The target was an MxaD family protein from Pseudonocardia.

Target sequence: MATLRKDVVLGADAADVWDALRDFTAVHQRLCPGVLVDSRPGPGGRLVTFAAGPVVDETLVAVEPEERRLVYAVAESPFPFAHHQASMQVFPSEMGSRLVWITDLLPDDLAPDVSTLMEEGAAAMRRVFPVPGDH

Starting minibinder sequence: SAAAVFRKLYYKLAKSVSPKKALKFVKRNFEVLKEILENRDDLSDETKEELKEAIEFLEKMIEELEKKLQ

Predicted starting complex, target first:
Amino acid sequence: MATLRKDVVLGADAADVWDALRDFTAVHQRLCPGVLVDSRPGPGGRLVTFAAGPVVDETLVAVEPEERRLVYAVAESPFPFAHHQASMQVFPSEMGSRLVWITDLLPDDLAPDVSTLMEEGAAAMRRVFPVPGDH
Amino acid sequence: SAAAVFRKLYYKLAKSVSPKKALKFVKRNFEVLKEILENRDDLSDETKEELKEAIEFLEKMIEELEKKLQ
Repeated sequence: MATLRKDVVLGADAADVWDALRDFTAVHQRLCPGVLVDSRPGPGGRLVTFAAGPVVDETLVAVEPEERRLVYAVAESPFPFAHHQASMQVFPSEMGSRLVWITDLLPDDLAPDVSTLMEEGAAAMRRVFPVPGDH
Repeated sequence: SAAAVFRKLYYKLAKSVSPKKALKFVKRNFEVLKEILENRDDLSDETKEELKEAIEFLEKMIEELEKKLQ
């Protein structure tokens, strides 16, 4: 199993970032605009559409408000996953907040491609919640 | 790029499942993208261009998969 981790430093308070994160079907507007073009409700989750083209079904696995933590999994996608689960958790930090994004996946050889897509998502989050003085 | 990753993964998908199953996946993806492009009025020109390129790719892939099923 491959495990990917991105620590994303954001310029908004943890509560504000969590409010955007927990609004599950607004991810294309509130968290990853530009990278995602659409999100709509689906059975047990959401259907997300990347501007680059993929349509991905995601299951909402857990919402832990006291921990500002959300867990989701890919149900159907162009990724030939044997296993996929991801978590996003938001922590307070001196710059505002830090979002820890962890993805566990099989088969391992998909990890570089998924890492690239996660980095695109992280960049979008930084644009929504810029750290002051960051250009 | 995300587009390059996307295209690579669709070809991986076509190798990992039957052509019939892959075609079903790709056709749904194609129809969703067309609906978004046709019905949304809030898309940037850049996003519209990305979606058009993705639609063209999926259309080509549908043709390739349909040939395999003949």

All structures and binding effects reported here were computed, and none was measured.

In round 1, L33V/E35R conferred essentially no change in predicted binding, judged against the starting design. Both positions lay on binder helix 2. Valine retained the leucine's contact with target G53, whereas arginine lost the salt bridge from E35 to target R40 and found no stable partner, as expected for like charges. That bridge appeared dispensable, at least in this pairing. The starting design remained the current lead.

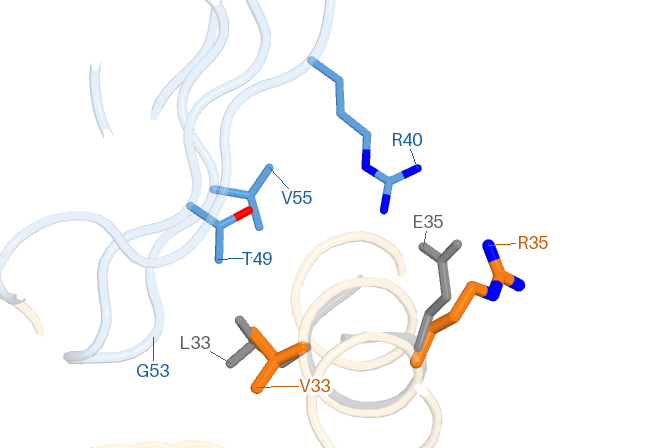
L33V/E35R, with old side chains in gray, new ones in orange, and target R40, T49, G53 and V55 in blue. These views use one predicted model apiece and draw its polar contacts as dashes; the text counts only contacts that most of the models share.

According to the structural model, K8I/L51I decreased binding in round 2 and was discarded. On helix 1, K8 had formed a salt bridge with target D113, which the uncharged isoleucine only grazed. On helix 3, position 51 shifted its packing from target A51 to V37. Loss of the charge pair was a plausible cause, although the two substitutions were not separated.

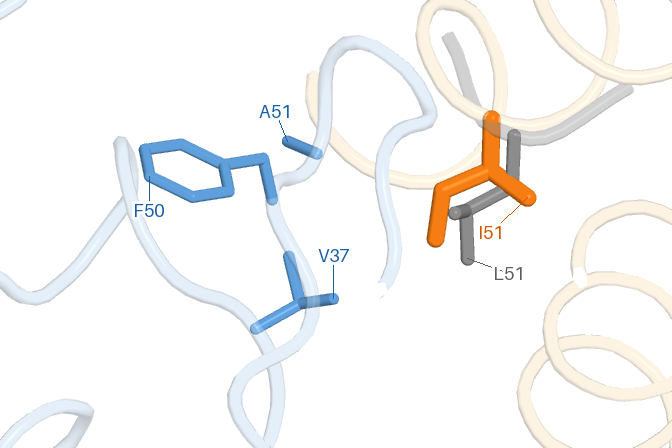
L51I beside target V37, F50 and A51.

Introducing I36M/R40Y in round 3 gave looser predicted binding, and the pair was dropped. Methionine preserved the helix 2 contacts with target V37, D38 and T49. Binder R40, in the following loop, had made a salt bridge with target D38 and a hydrogen bond to the V37 backbone. Tyrosine touched and hydrogen-bonded to D38 alone, suggesting that a neutral ring could not replace both roles of the arginine.

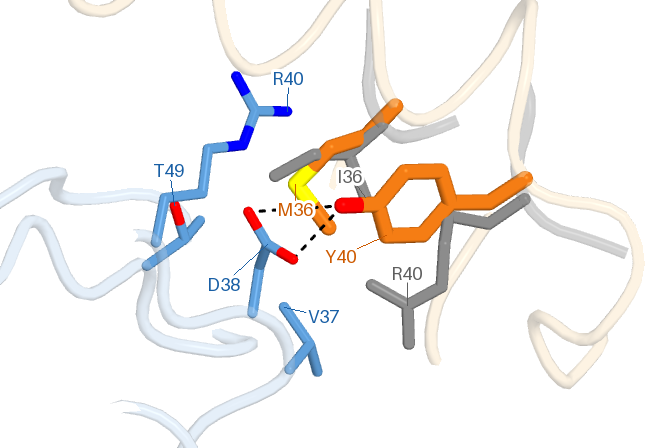
I36M/R40Y with target V37, D38, R40 and T49.

Round 4 evaluated V5T/L13M, which neither helped nor hurt modelled binding appreciably. On helix 1, the similarly shaped threonine kept the valine's contacts with target D113 and L117 but not T116. The longer methionine reached target P80 as well as P78, and binder L9 gained contact with target D113. These small exchanges were not carried forward.

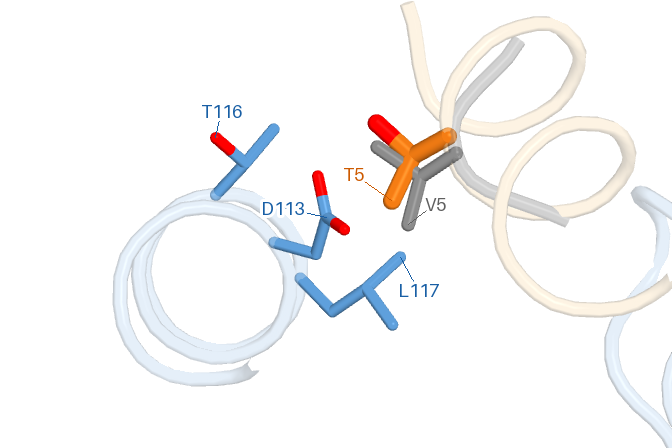
V5T near target D113, T116 and L117.

Judged against the current lead, S16K conferred no clear change in predicted binding in round 5 and was not retained. The serine, on helix 1, had scarcely reached target P80, while lysine lay against it. A flexible chain resting on a proline at the edge of the interface apparently added little.

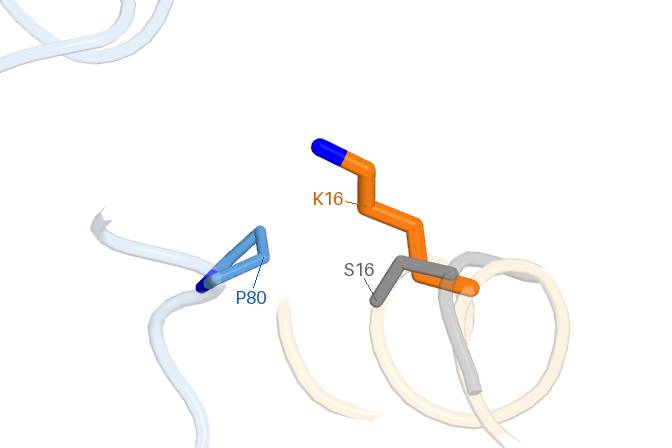
S16K next to target P80.

In the model for round 6, A54Q left binding largely unaffected, so the lead stood. The helix 3 alanine had only brushed target A52 and G53, and glutamine packed against G53. Binder V5 gained contact with target F79, and binder F6 and L9 with target P78, while binder E50 lost target A51. The redistributed packing brought no evident net benefit.

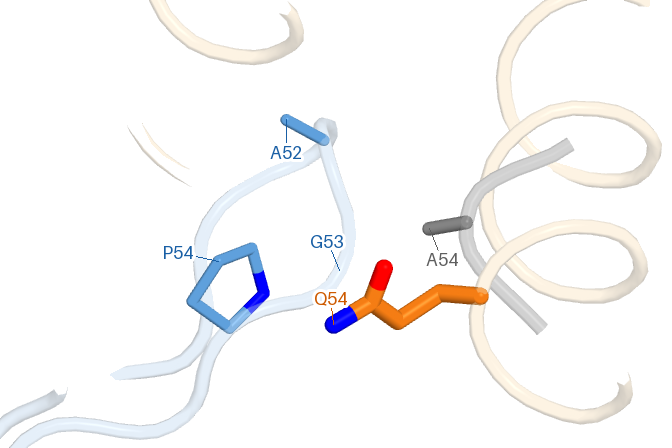
A54Q with target A52, G53 and P54.

When L33Q was introduced in round 7, predicted binding held steady and the lead was unchanged. Glutamine maintained the packing on target G53 and added a hydrogen bond to its backbone, while binder E50 reached target A52. However, binder N29 lost its own bond to target G53, so one polar interaction may simply have replaced another.

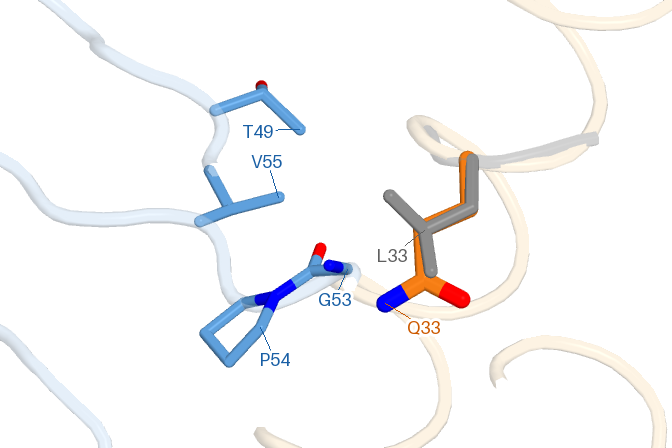
L33Q alongside target T49, G53, P54 and V55.

Binding was evaluated in round 8 for A2M/F25Y, which was predicted to help, and the variant became the current lead. Near the start of helix 1, A2 had made only glancing contact with target A52, L117 and E120. Methionine packed against target F50, L117 and E120, a largely nonpolar site suited to its long, flexible side chain. On helix 2, position 25 moved from target E76 and S77 to S77 and P78. Binder L9 also gained target D113, and binder K12 hydrogen-bonded to the target D109 backbone. Better filling at position 2 was a reasonable explanation, but neither substitution was tested alone.

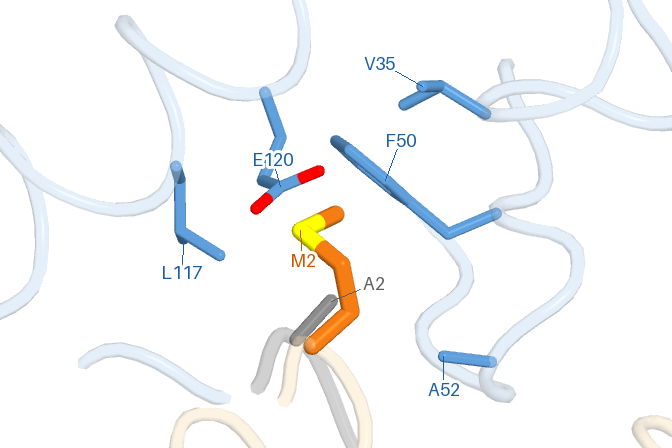
A2M among target V35, F50, A52, L117 and E120.

Relative to this lead, N29R conferred greatly diminished predicted binding in round 9 and was rejected. In the middle of helix 2, arginine reproduced the asparagine's packing and backbone hydrogen bond with target V55. Binder M2 gained target V35, while binder K12 lost its bond to target D109. These changes did not explain so large a loss, though the added bulk or positive charge may have been poorly accommodated.

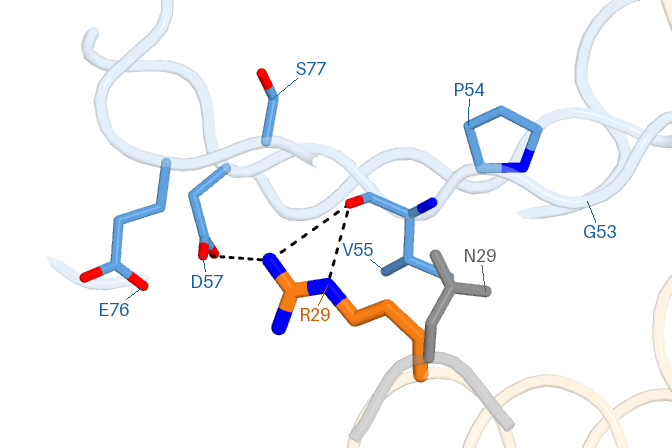
N29R with target G53, P54, V55, D57, E76 and S77.

According to the model, K8R increased binding in round 10, and it was added to the lead. Arginine kept the salt bridge with target D113 without the lysine's packing on that residue, and binder Y25 gained contact with target E76. A guanidinium group can engage both oxygens of a carboxylate, so the gain may have reflected a better geometry for the same charge pair.

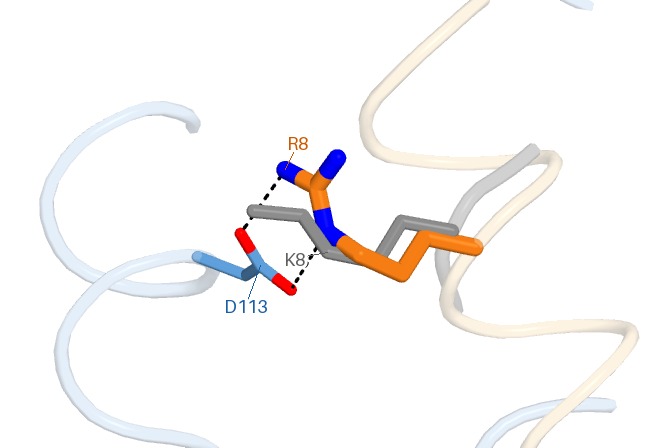
K8R opposite target D113.

Introducing M2L/Y25H in round 11 loosened predicted binding, and both were set aside. Leucine still met target L117 and E120 but no longer reached F50. Histidine lay against target S77 and P78, where tyrosine had contacted E76 and S77. The result was consistent with a need for reach at binder position 2, although position 25 had again changed alongside it.

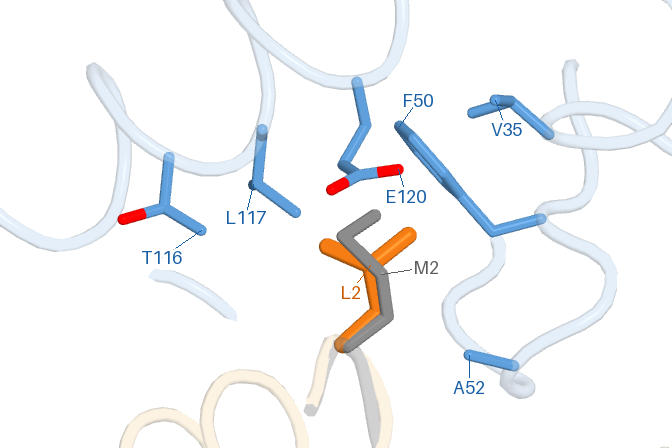
M2L with target V35, F50, A52, T116, L117 and E120.

Round 12 assessed N29W/R40I, which severely hurt predicted binding and was discarded. Binder N29 had hydrogen-bonded to the backbone of target G53 and V55 and packed against P54 and V55, while binder R40 had held target V37 and D38. The variant could not be placed reliably on the target, so its contacts were unknown. Crowding by tryptophan and loss of the arginine's polar interactions were both possible causes.

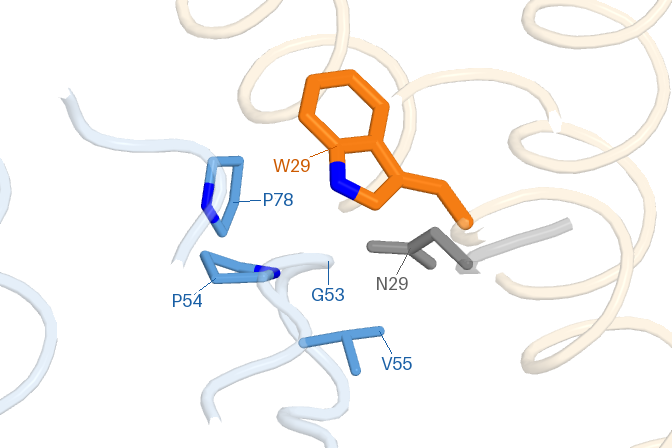
N29W and target G53, P54, V55 and P78.

Compared with the current lead, V5L/E35Q conferred little change in modelled binding in round 13 and was not kept. Leucine contacted target D113 and T116 but lost L117, and glutamine replaced the salt bridge to target R40 with a hydrogen bond. Binder S16 gained target P80 as binder I36 lost target V37. As in round 1, a negative charge at position 35 seemed optional.

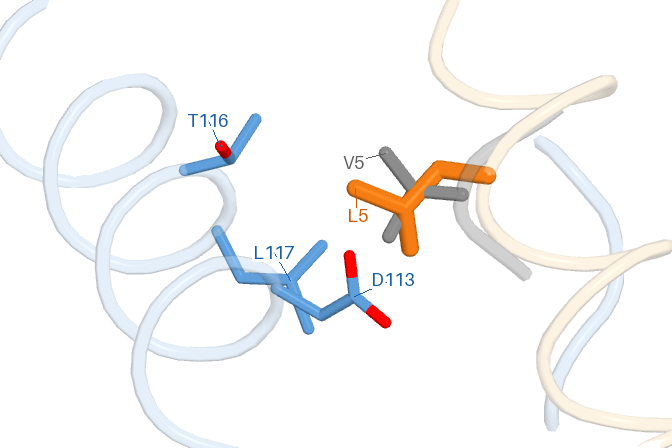
V5L beside target D113, T116 and L117.

The model indicated that A54G sharply decreased binding in round 14, so alanine was retained. Its marginal contact with target A52 and G53 shrank to A52 alone. Binder I36 lost target V37, binder S16 gained target P80, and binder Y25 bonded to the target V55 backbone. The contacts did not account for the size of the effect. Glycine favors helices much less than alanine or the tolerated glutamine does, and may have destabilized helix 3.

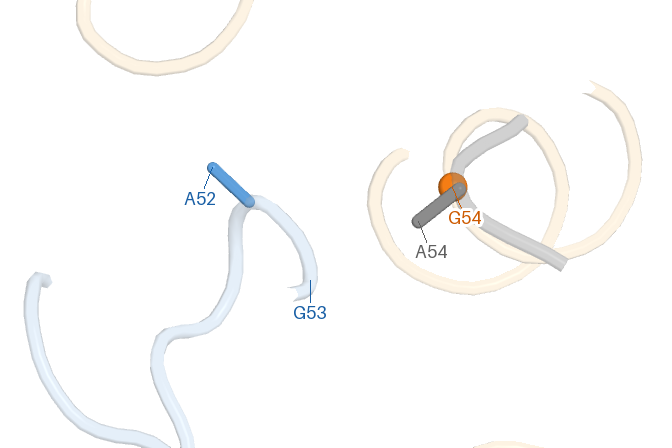
A54G near target A52 and G53.

With N29D/E50T introduced in round 15, predicted binding tightened, and both entered the lead. Aspartate, close to asparagine in size, kept the packing on target P54 and V55 and the V55 backbone bond, but lost the bond to G53. On helix 3, threonine touched target A52 in addition to the glutamate's partner, A51. Binder A54 also settled against target A52, while binder Y25 lost its packing on target E76. Closer seating of helix 3 may have contributed, but the gain could not be assigned to either substitution.

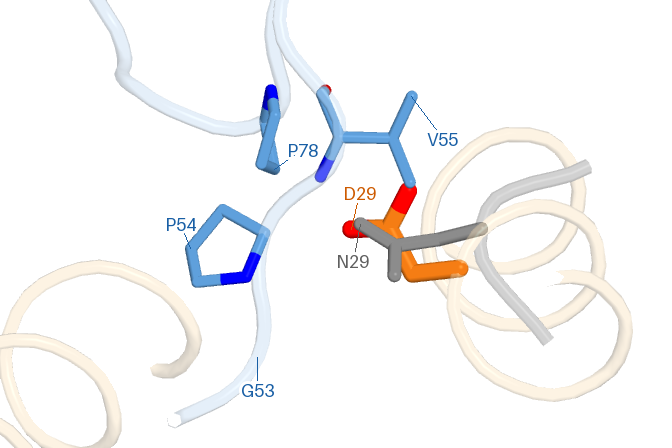
N29D with target G53, P54, V55 and P78.

In round 16, binding was computed for F6D/D29G, which hurt it substantially, and the pair was rejected. On helix 1, F6 had packed among target F50, A52, P54, F79 and L117, whereas aspartate reached only A52 and P54. Glycine lost the hydrogen bond to target V55 and merely skimmed G53 and V55, and binder T50 lost target A52. A charge in nonpolar surroundings, a missing side chain within helix 2, or both could have been responsible.

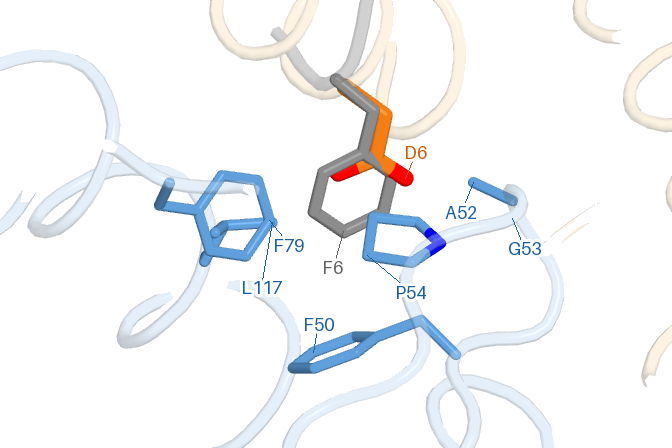
F6D among target F50, A52, G53, P54, F79 and L117.

Against the current lead, Y25E/R28Q conferred no appreciable change in predicted binding in round 17 and was not adopted. Binder Y25 had hydrogen-bonded to target E76 and rested on S77 and P78, and binder R28 had formed a salt bridge with target D57. Neither replacement made a lasting contact, suggesting that these helix 2 interactions contributed little overall.

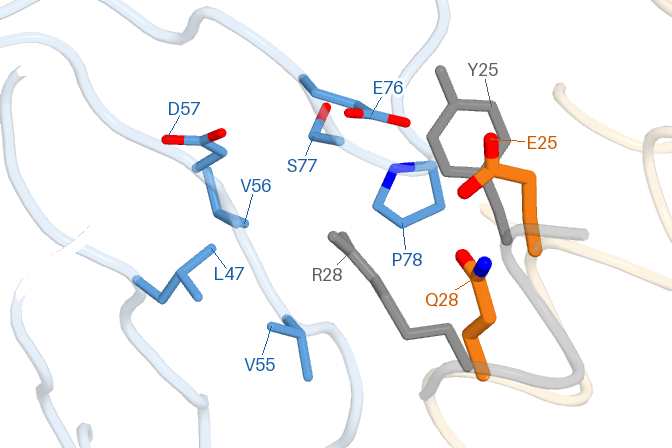
Y25E/R28Q with target L47, V55, V56, D57, E76, S77 and P78.

According to the structural model, V5T/F6A increased binding in round 18, and the variant became the current lead. Threonine preserved the contacts with target D113, T116 and L117. Alanine kept target A52 and P54 but gave up F50, F79 and L117. Meanwhile, binder Y10 gained packing and a backbone hydrogen bond with target G53, binder S16 reached target P80, and binder T50 lost target A52. Removing the ring may have let Y10 approach the target loop. V5T had been neutral in round 4, but with a different partner and background, so the role of F6A remained an inference.

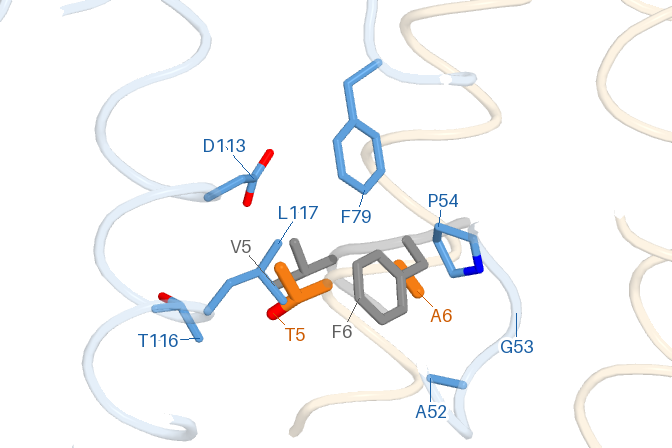
V5T/F6A with target A52, G53, P54, F79, D113, T116 and L117.

Introducing L9N in round 19 produced much looser predicted binding, and leucine was retained. L9 had packed against target F79 and D113, whereas asparagine made only slight contact with D113. Binder M2 lost target V35 and E120, and binder T5 lost target D113. New hydrogen bonds from binder R7 and Y11 to the backbone of target A52 and G53 did not compensate, nor did contact between binder Y10 and target F79. The pattern suggested that helix 1 had shifted after losing a hydrophobic anchor.

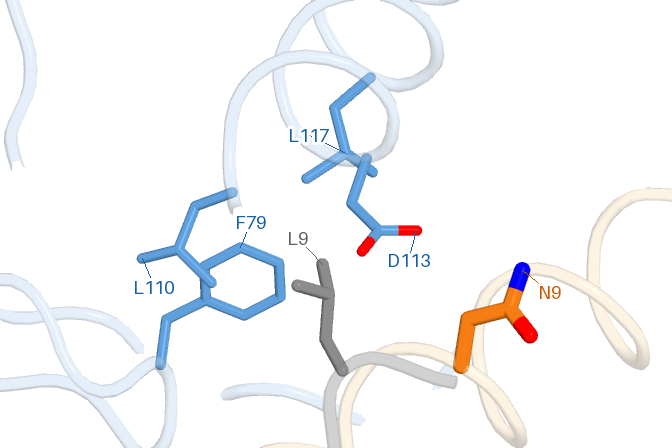
L9N beside target F79, L110, D113 and L117.

The best design overall came from round 18 and carried A2M/V5T/F6A/K8R/F25Y/N29D/E50T. It was predicted to bind far better than the starting design, and its interface was modelled with confidence.

Final sequence: SMAATARRLYYKLAKSVSPKKALKYVKRDFEVLKEILENRDDLSDETKETLKEAIEFLEKMIEELEKKLQ

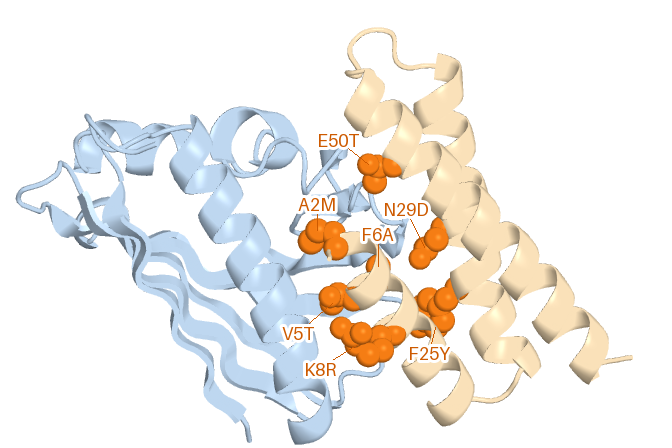
The final complex, with the target in pale blue, the binder in pale orange, and side chains that differ from the start as orange spheres.

Taken together, the predictions favored a binder whose first helix combined nonpolar packing with a charge pair. The clearest preferences were a hydrophobic leucine at position 9, against target F79, and arginine at position 8, against target D113. Paired substitutions further supported a long methionine at position 2, reaching target F50 and L117, and a small nonpolar residue at position 6, with binder Y10 bonding to the target G53 backbone.

Beyond helix 1, the predictions favored a compact polar residue, aspartate or asparagine, at position 29 to meet the target V55 backbone. They also supported arginine at binder position 40, against target V37 and D38, and threonine at position 50, beside target A51, although neither was varied alone. Binder positions 5, 13, 16, 25, 28, 33 and 35 each tolerated at least some change, and extra contacts were not in themselves a sign of improvement. The substitutions to avoid on this computed evidence were a small polar residue at position 9, a bulky one at 29 and glycine within the contacting helices, together with, less certainly, an acid at 6 or loss of the positive charge at 8 or 40.